User: How does this starting nanobody sit on its target, a nucleotidyltransferase domain-containing protein from an unclassified Hydrogenobacter?

Target: MEGRRYLELIGKAIEKALDRECLVVFFGSILRQDFGRGSDIDVAVFCSKPLKGHEYGRILSEFEKLPILRDIDLVDLWCVNSPEFLSKILEEGFIWKSSEGLMNLLKERLEDLRRLETKA

Starting binder: QVQLVESVGGLVQPGDSLRLSCAASGPTFGRLAMAWFRQVPGKEREFVSHIDIDGTTDYADSVEGRFTISRDSAKRTVYLQMNTLAPEDTAAYYCAAFEVRTDGDFTYRRLASWGQGTLVTVSS

The predicted pose of the binder on its target:
Amino acid sequence: MEGRRYLELIGKAIEKALDRECLVVFFGSILRQDFGRGSDIDVAVFCSKPLKGHEYGRILSEFEKLPILRDIDLVDLWCVNSPEFLSKILEEGFIWKSSEGLMNLLKERLEDLRRLETKA
Amino acid sequence: QVQLVESVGGLVQPGDSLRLSCAASGPTFGRLAMAWFRQVPGKEREFVSHIDIDGTTDYADSVEGRFTISRDSAKRTVYLQMNTLAPEDTAAYYCAAFEVRTDGDFTYRRLASWGQGTLVTVSS
Repeated sequence: MEGRRYLELIGKAIEKALDRECLVVFFGSILRQDFGRGSDIDVAVFCSKPLKGHEYGRILSEFEKLPILRDIDLVDLWCVNSPEFLSKILEEGFIWKSSEGLMNLLKERLEDLRRLETKA
Repeated sequence: QVQLVESVGGLVQPGDSLRLSCAASGPTFGRLAMAWFRQVPGKEREFVSHIDIDGTTDYADSVEGRFTISRDSAKRTVYLQMNTLAPEDTAAYYCAAFEVRTDGDFTYRRLASWGQGTLVTVSS
């Protein structure tokens, strides 16, 4: 699949840009049959703490070097406030890079978001 | 689209200061995170400094304490004040703009534009 090459290139670019281990999860149209020439590529990261400015800057700079002509949208999962969306990413996303500790932290955040939503 | 217009650079002596500016076109300056990168010929482009949409700043270790990034929303311009310049600061300096967009479910960032680069030469 054309998209598998993109996932590998993007995932490696994220690894190059970061000095710490993070989850890398792809979502959106790149995982579906309707991924086409005009489709953006959605990639999420989740680290032990939110990304700092220099980290997202380095990641986005590495994306620019790739032989990929599409826009690549970078999401920090710490900035996702919708438990429904976070759950969808966990359920339907393609996890390119993972760790047990970070996956547990992300699930814990999902539960935290669910509790906040029910109190509102 | 966002267009970035960088100031001219210069040839300076060690110890000198120089201020670069980068003007951004478009109505959404407040939704741009801005950064400076630099590149020495034959090397990869390296991060220098970043200022986020909330004004939070970040610097590479090699320039922290000597360089200051700032922005002027009225002029839609980001600045890089470079003090105590040394020959190793010789490079092409690029400003970059990153769009910060909200989808309702999440906020994402993407590269919007690069400047064309401006050469700063610190004599050896």

Advisor: Its framework, CDR2 and part of CDR3 cover the target helix carrying H54, G57, L60 and E64. CDR3 also follows the strand around target L74 and reaches target F85. Numbering is sequential along each chain, not an antibody scheme. All structures and outcomes here are computed predictions, not laboratory measurements.

User: Taking that design as the reference, is R109->Y in the binder's CDR3 worth it?

Advisor: Probably not; binding is predicted to fall sharply. Tyrosine keeps arginine's contact with target Y56 and its backbone hydrogen bond to target L74, so the contacts leave the drop unexplained.

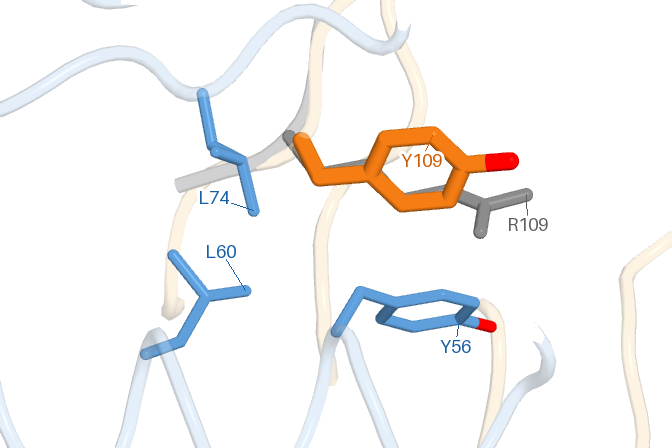
R109->Y near target Y56, L60 and L74, with the old side chain gray, the new one orange and target residues blue. Only one of the repeated predictions is pictured each time, with dashes for its possible hydrogen bonds; the text follows the consensus of the predictions, so the two can differ.

User: Would T107->V/R109->N/R110->Y disrupt binding?

Advisor: Yes, severely, the prediction suggests. These CDR3 changes leave no reliable pose. Losing R110's salt bridges to target D40, D71 and D73 may contribute, but the effects are entangled.

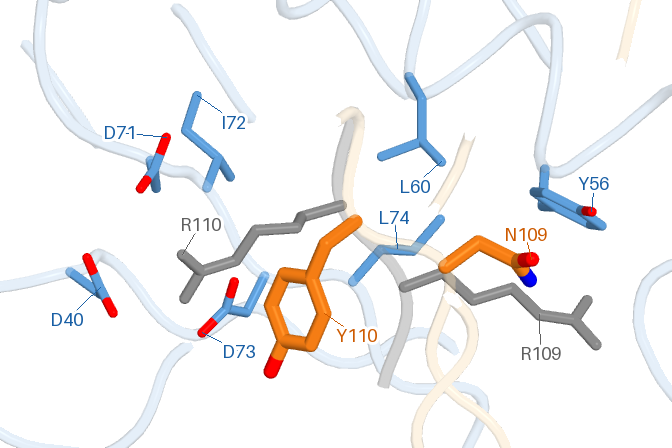
R109->N/R110->Y, laid onto the reference pose, near target Y56, D71, D73 and L74.

User: Does R110->Y alone make a weaker binder?

Advisor: Yes, a far weaker one is predicted, and its placement is uncertain. A neutral ring presumably cannot replace a positive charge amid the target's aspartates.

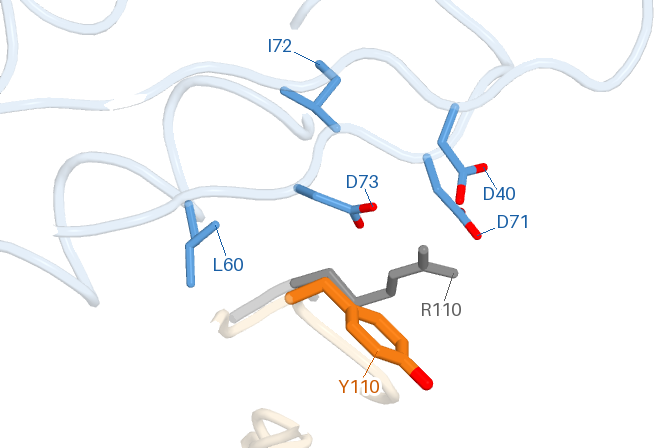
R110->Y near target D40, D71 and D73.

User: Where does D58->P/F98->W/T107->H land relative to the reference?

Advisor: Far below it in the prediction, without a dependable pose. In the reference, CDR2's D58 hydrogen-bonds to target H54, F98 rests against target G57 and L60, and T107 grazes the strand. No single change can be blamed.

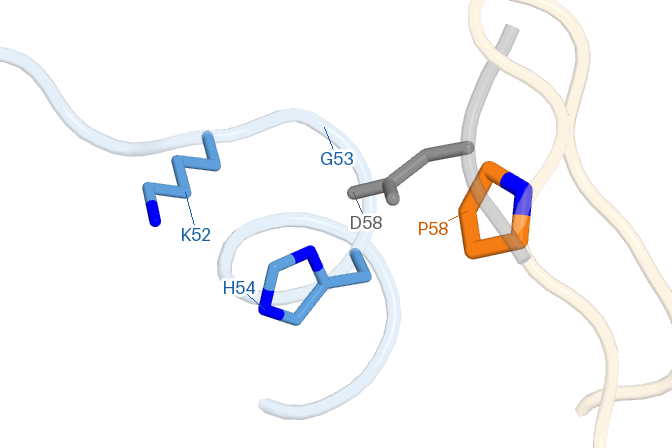
D58->P near target K52, G53 and H54.

User: True or false: D105->V would cost some binding.

Advisor: False; predicted binding is about the same. Either side chain at this CDR3 position touches target F85, suggesting the charge matters little. The reference keeps D105.

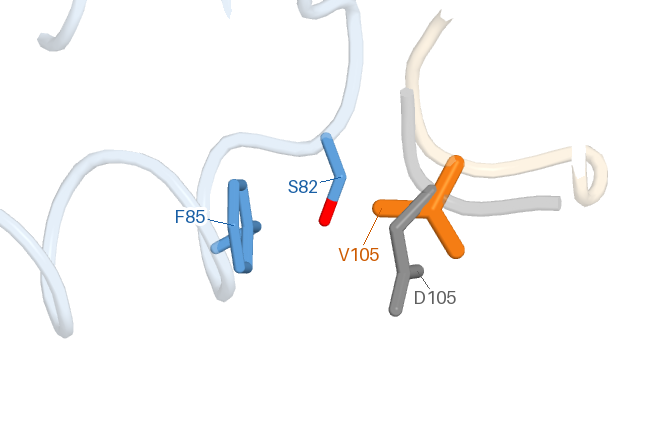
D105->V near target S82 and F85.

User: True or false: D52->A/D58->F/F106->Y makes the binder weaker.

Advisor: True, much weaker as modelled, with no trustworthy placement. The variant removes D58's hydrogen-bonding side chain, shortens CDR2's D52 near target Y56, and adds a hydroxyl where F106 meets hydrophobic target F27, V75 and F85. Any of these could matter.

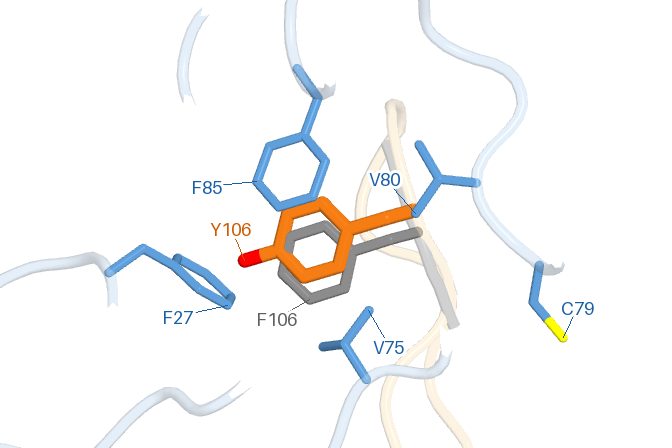
F106->Y near target F27, V75, V80 and F85.

User: I'm thinking about A33->T/H50->V/R110->Q. Worth it?

Advisor: Probably not; a large loss is predicted and the pose is unresolved. In the reference, CDR1's A33 has no steady contact, while CDR2's H50 touches target G53. Neutralizing R110 is a plausible contributor, though not isolated here.

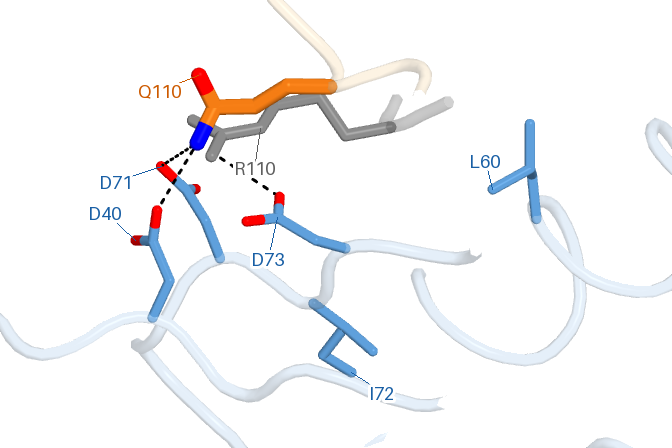
R110->Q near target D40, D71 and D73.

User: Would D52->Y disrupt binding?

Advisor: Yes, heavy disruption is predicted, leaving no credible pose. D52 only brushes target Y56, so its contacts explain little. A bulky ring may crowd the helix or disturb CDR2.

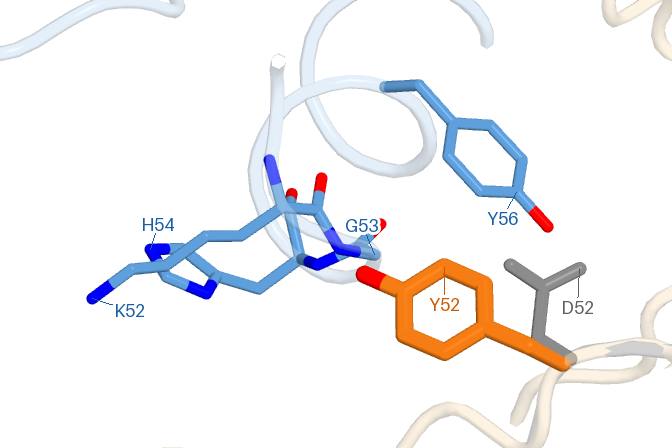
D52->Y, laid onto the reference pose, near target G53, H54 and Y56.

User: Does A33->P/Y108->S/R110->Q weaken the binder?

Advisor: Yes, greatly, by prediction. P33 makes no steady contact, and S108 touches target D73 as tyrosine does. Q110 hydrogen-bonds to target D73 but lacks arginine's salt bridges. Binder R101 gains one with target D40, apparently without making up the difference.

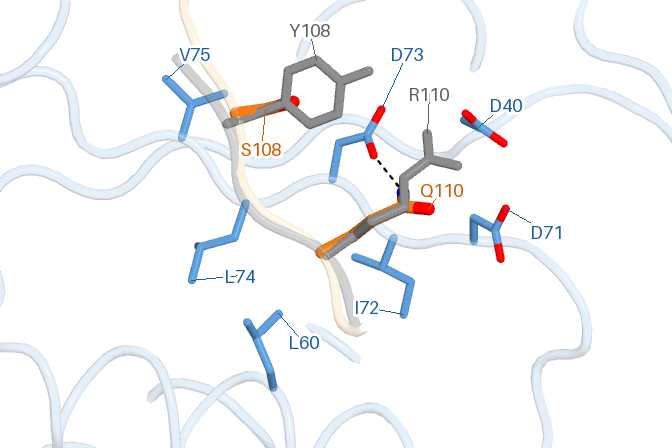
Y108->S/R110->Q near target D40, D71, D73 and V75.

User: Where does R109->K land?

Advisor: Below the reference in predicted binding. Lysine preserves the charge, the contact with target Y56 and the backbone bond to target L74. Since tyrosine also falls short, arginine's particular shape may matter.

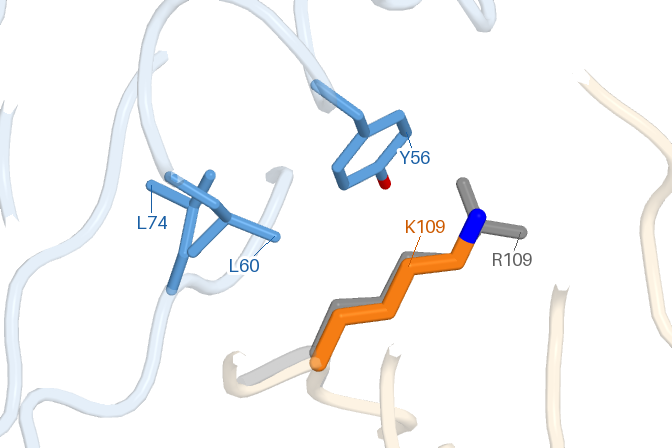
R109->K near target Y56, L60 and L74.

User: True or false: F98->V/T107->S/R110->Y would cost some binding.

Advisor: True, a great deal is predicted to go, and the pose is doubtful. Valine offers less surface to target G57 and L60, and serine trims a marginal contact. R110->Y is similarly damaging alone, so this says little about the others.

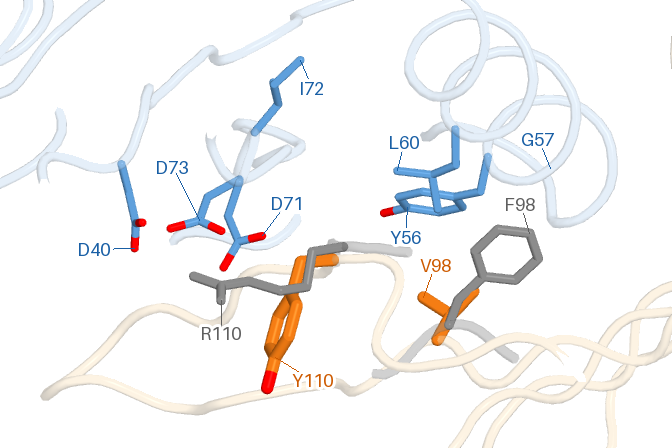
F98->V/R110->Y near target D40, G57, L60, D71 and D73.

User: True or false: Y108->R makes the binder weaker.

Advisor: False, it is predicted to become much stronger. Tyrosine merely lies against target D73; arginine keeps that contact and forms salt bridges with target D42 and D73. A further positive charge from CDR3 seems to suit this acidic patch. This variant becomes the reference.

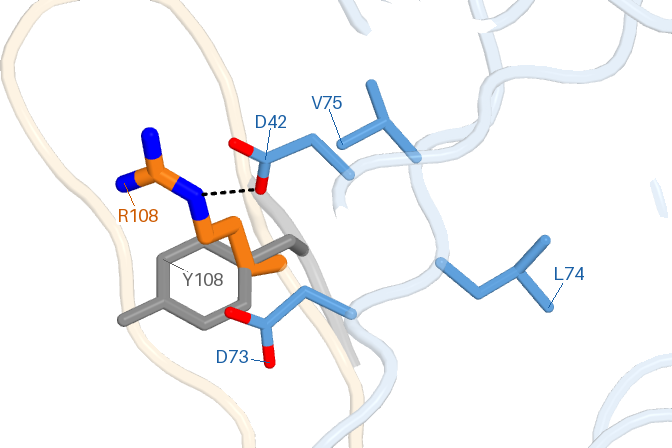
Y108->R near target D42, D73, L74 and V75.

User: Is adding R101->V/F106->L/L111->F worth it?

Advisor: Probably, yes; a gain is predicted. In CDR3, V101 gives up a faint contact with target D73. L106 meets target F27 and F85, where phenylalanine in the reference meets V75, V80 and F85. F111 reaches target L60 as well as E64, and framework F47 picks up target R58. Better hydrophobic fit may be responsible, but no change earns individual credit. All three join the reference.

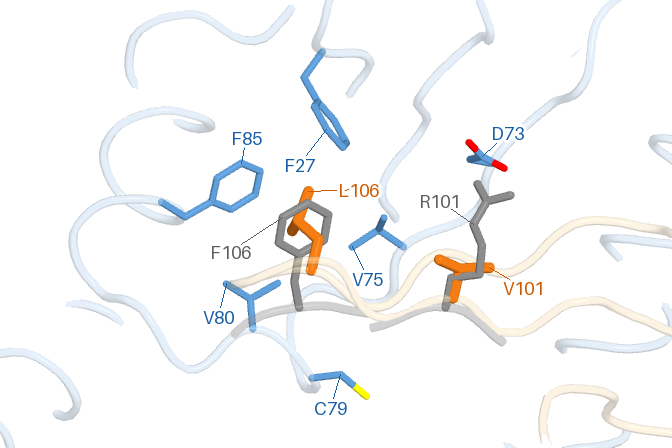
R101->V/F106->L near target F27, D73, V75, V80 and F85.

User: Would F111->W disrupt binding?

Advisor: Yes, a steep decline is predicted. Tryptophan still touches target L60 and E64, but binder W114 loses its hydrogen bond to target E64, and binder F47 loses target R58. The larger ring may displace the framework.

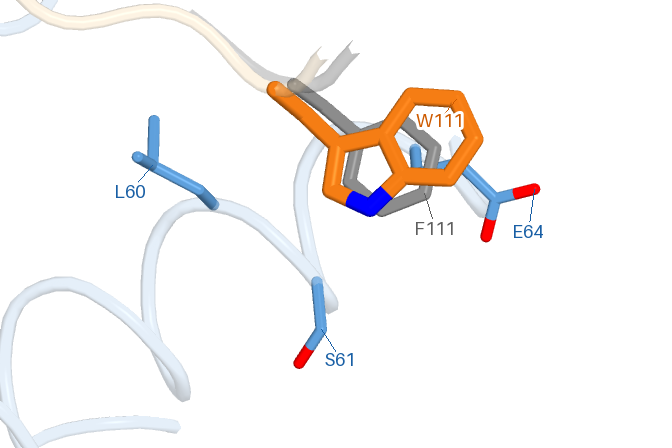
F111->W near target L60, S61 and E64.

User: Does D103->T/R109->Y/F111->L make a weaker binder?

Advisor: Yes, far weaker in the model. Position 103 has no steady contact either way, and Y109 keeps arginine's contacts. L111 no longer reaches target L60, while binder F37 and F47 lose target S61 and R58. R109->Y is harmful alone in the starting design, so leucine's share is unclear.

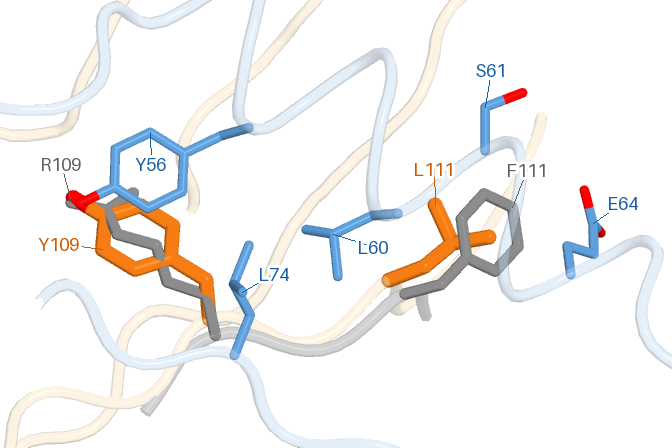
R109->Y/F111->L near target Y56, L60, E64 and L74.

User: Where does L106->A/R109->Y/F111->L land?

Advisor: Far below the reference, as predicted. A106 keeps target F85 but loses F27, L111 again loses target L60, and binder F47 slips off target G53 and R58. Thinner packing may hurt, though Y109, with its contacts intact, again confounds the comparison.

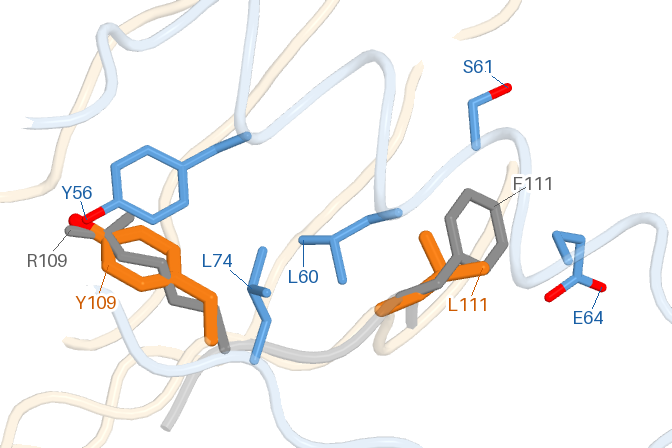
R109->Y/F111->L near target Y56, L60, S61, E64 and L74.

User: True or false: D58->P would cost some binding.

Advisor: True, the expected loss is large. Aspartate hydrogen-bonds to the backbone of target G53 and H54 and to H54's side chain, whereas proline just touches G53. An acidic group probably suits the exposed backbone amides at the start of this helix.

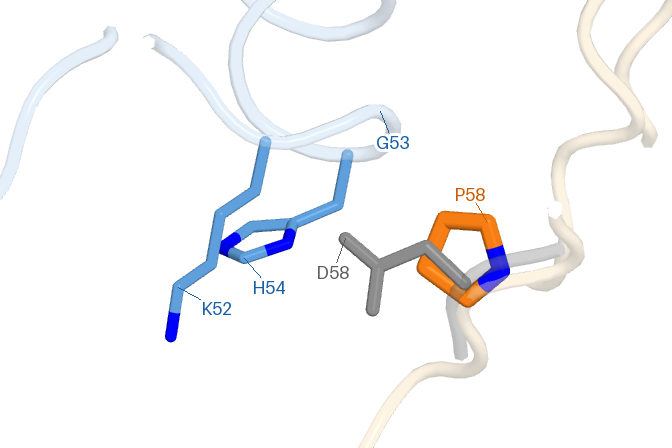
D58->P near target K52, G53 and H54.

User: True or false: R110->N makes the binder weaker.

Advisor: True, it is predicted to weaken. Asparagine hydrogen-bonds to target D73, but the salt bridges to target D40, D71 and D73 disappear. As with tyrosine and glutamine, the missing charge is a likely cause.

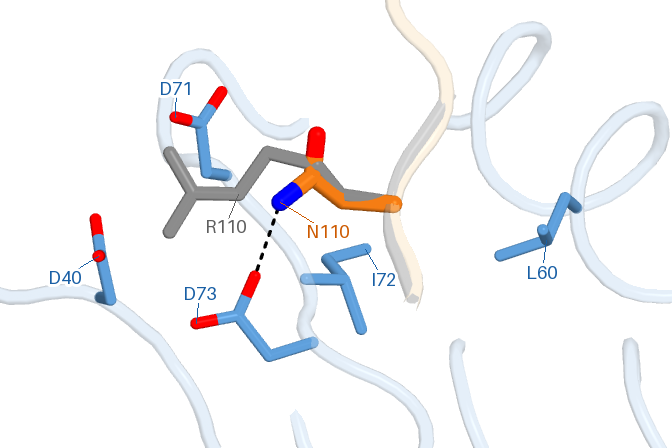
R110->N near target D40, D71 and D73.

User: Which design is best overall, and what does this target want?

Advisor: The best carries R101->V/F106->L/Y108->R/L111->F. It is predicted to bind far better than the start, with a confidently modelled interface.

Final binder: QVQLVESVGGLVQPGDSLRLSCAASGPTFGRLAMAWFRQVPGKEREFVSHIDIDGTTDYADSVEGRFTISRDSAKRTVYLQMNTLAPEDTAAYYCAAFEVVTDGDLTRRRFASWGQGTLVTVSS

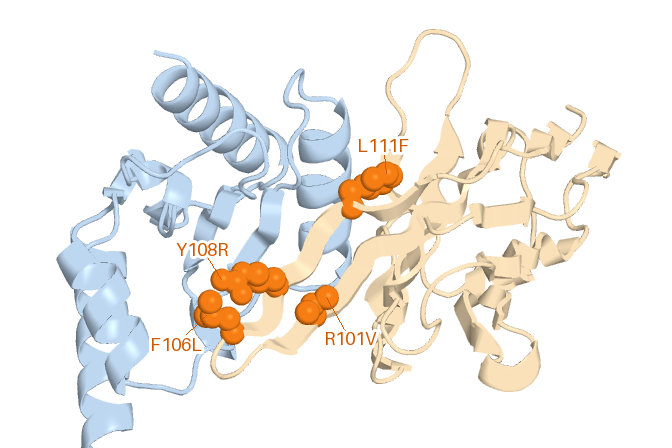
The final complex, with the target pale blue, the binder pale orange and side chains that differ from the start as orange spheres.

The predictions favor arginines at binder positions 108 and 110, facing target D40, D42, D71 and D73. They also favor arginine at 109, beside target Y56 and L74, and aspartate at 58 for hydrogen bonds to target G53 and H54.

Hydrophobic contacts complete the modelled interface: binder F37, F47, F98, F111 and W114 lie along the helix, and L106 meets target F27 and F85. Support for L106 and F111 comes from combined changes, while position 105 accepts aspartate or valine. The predictions argue against neutral residues at 110, tyrosine or lysine at 109, proline at 58, tyrosine at 52 and tryptophan at 111.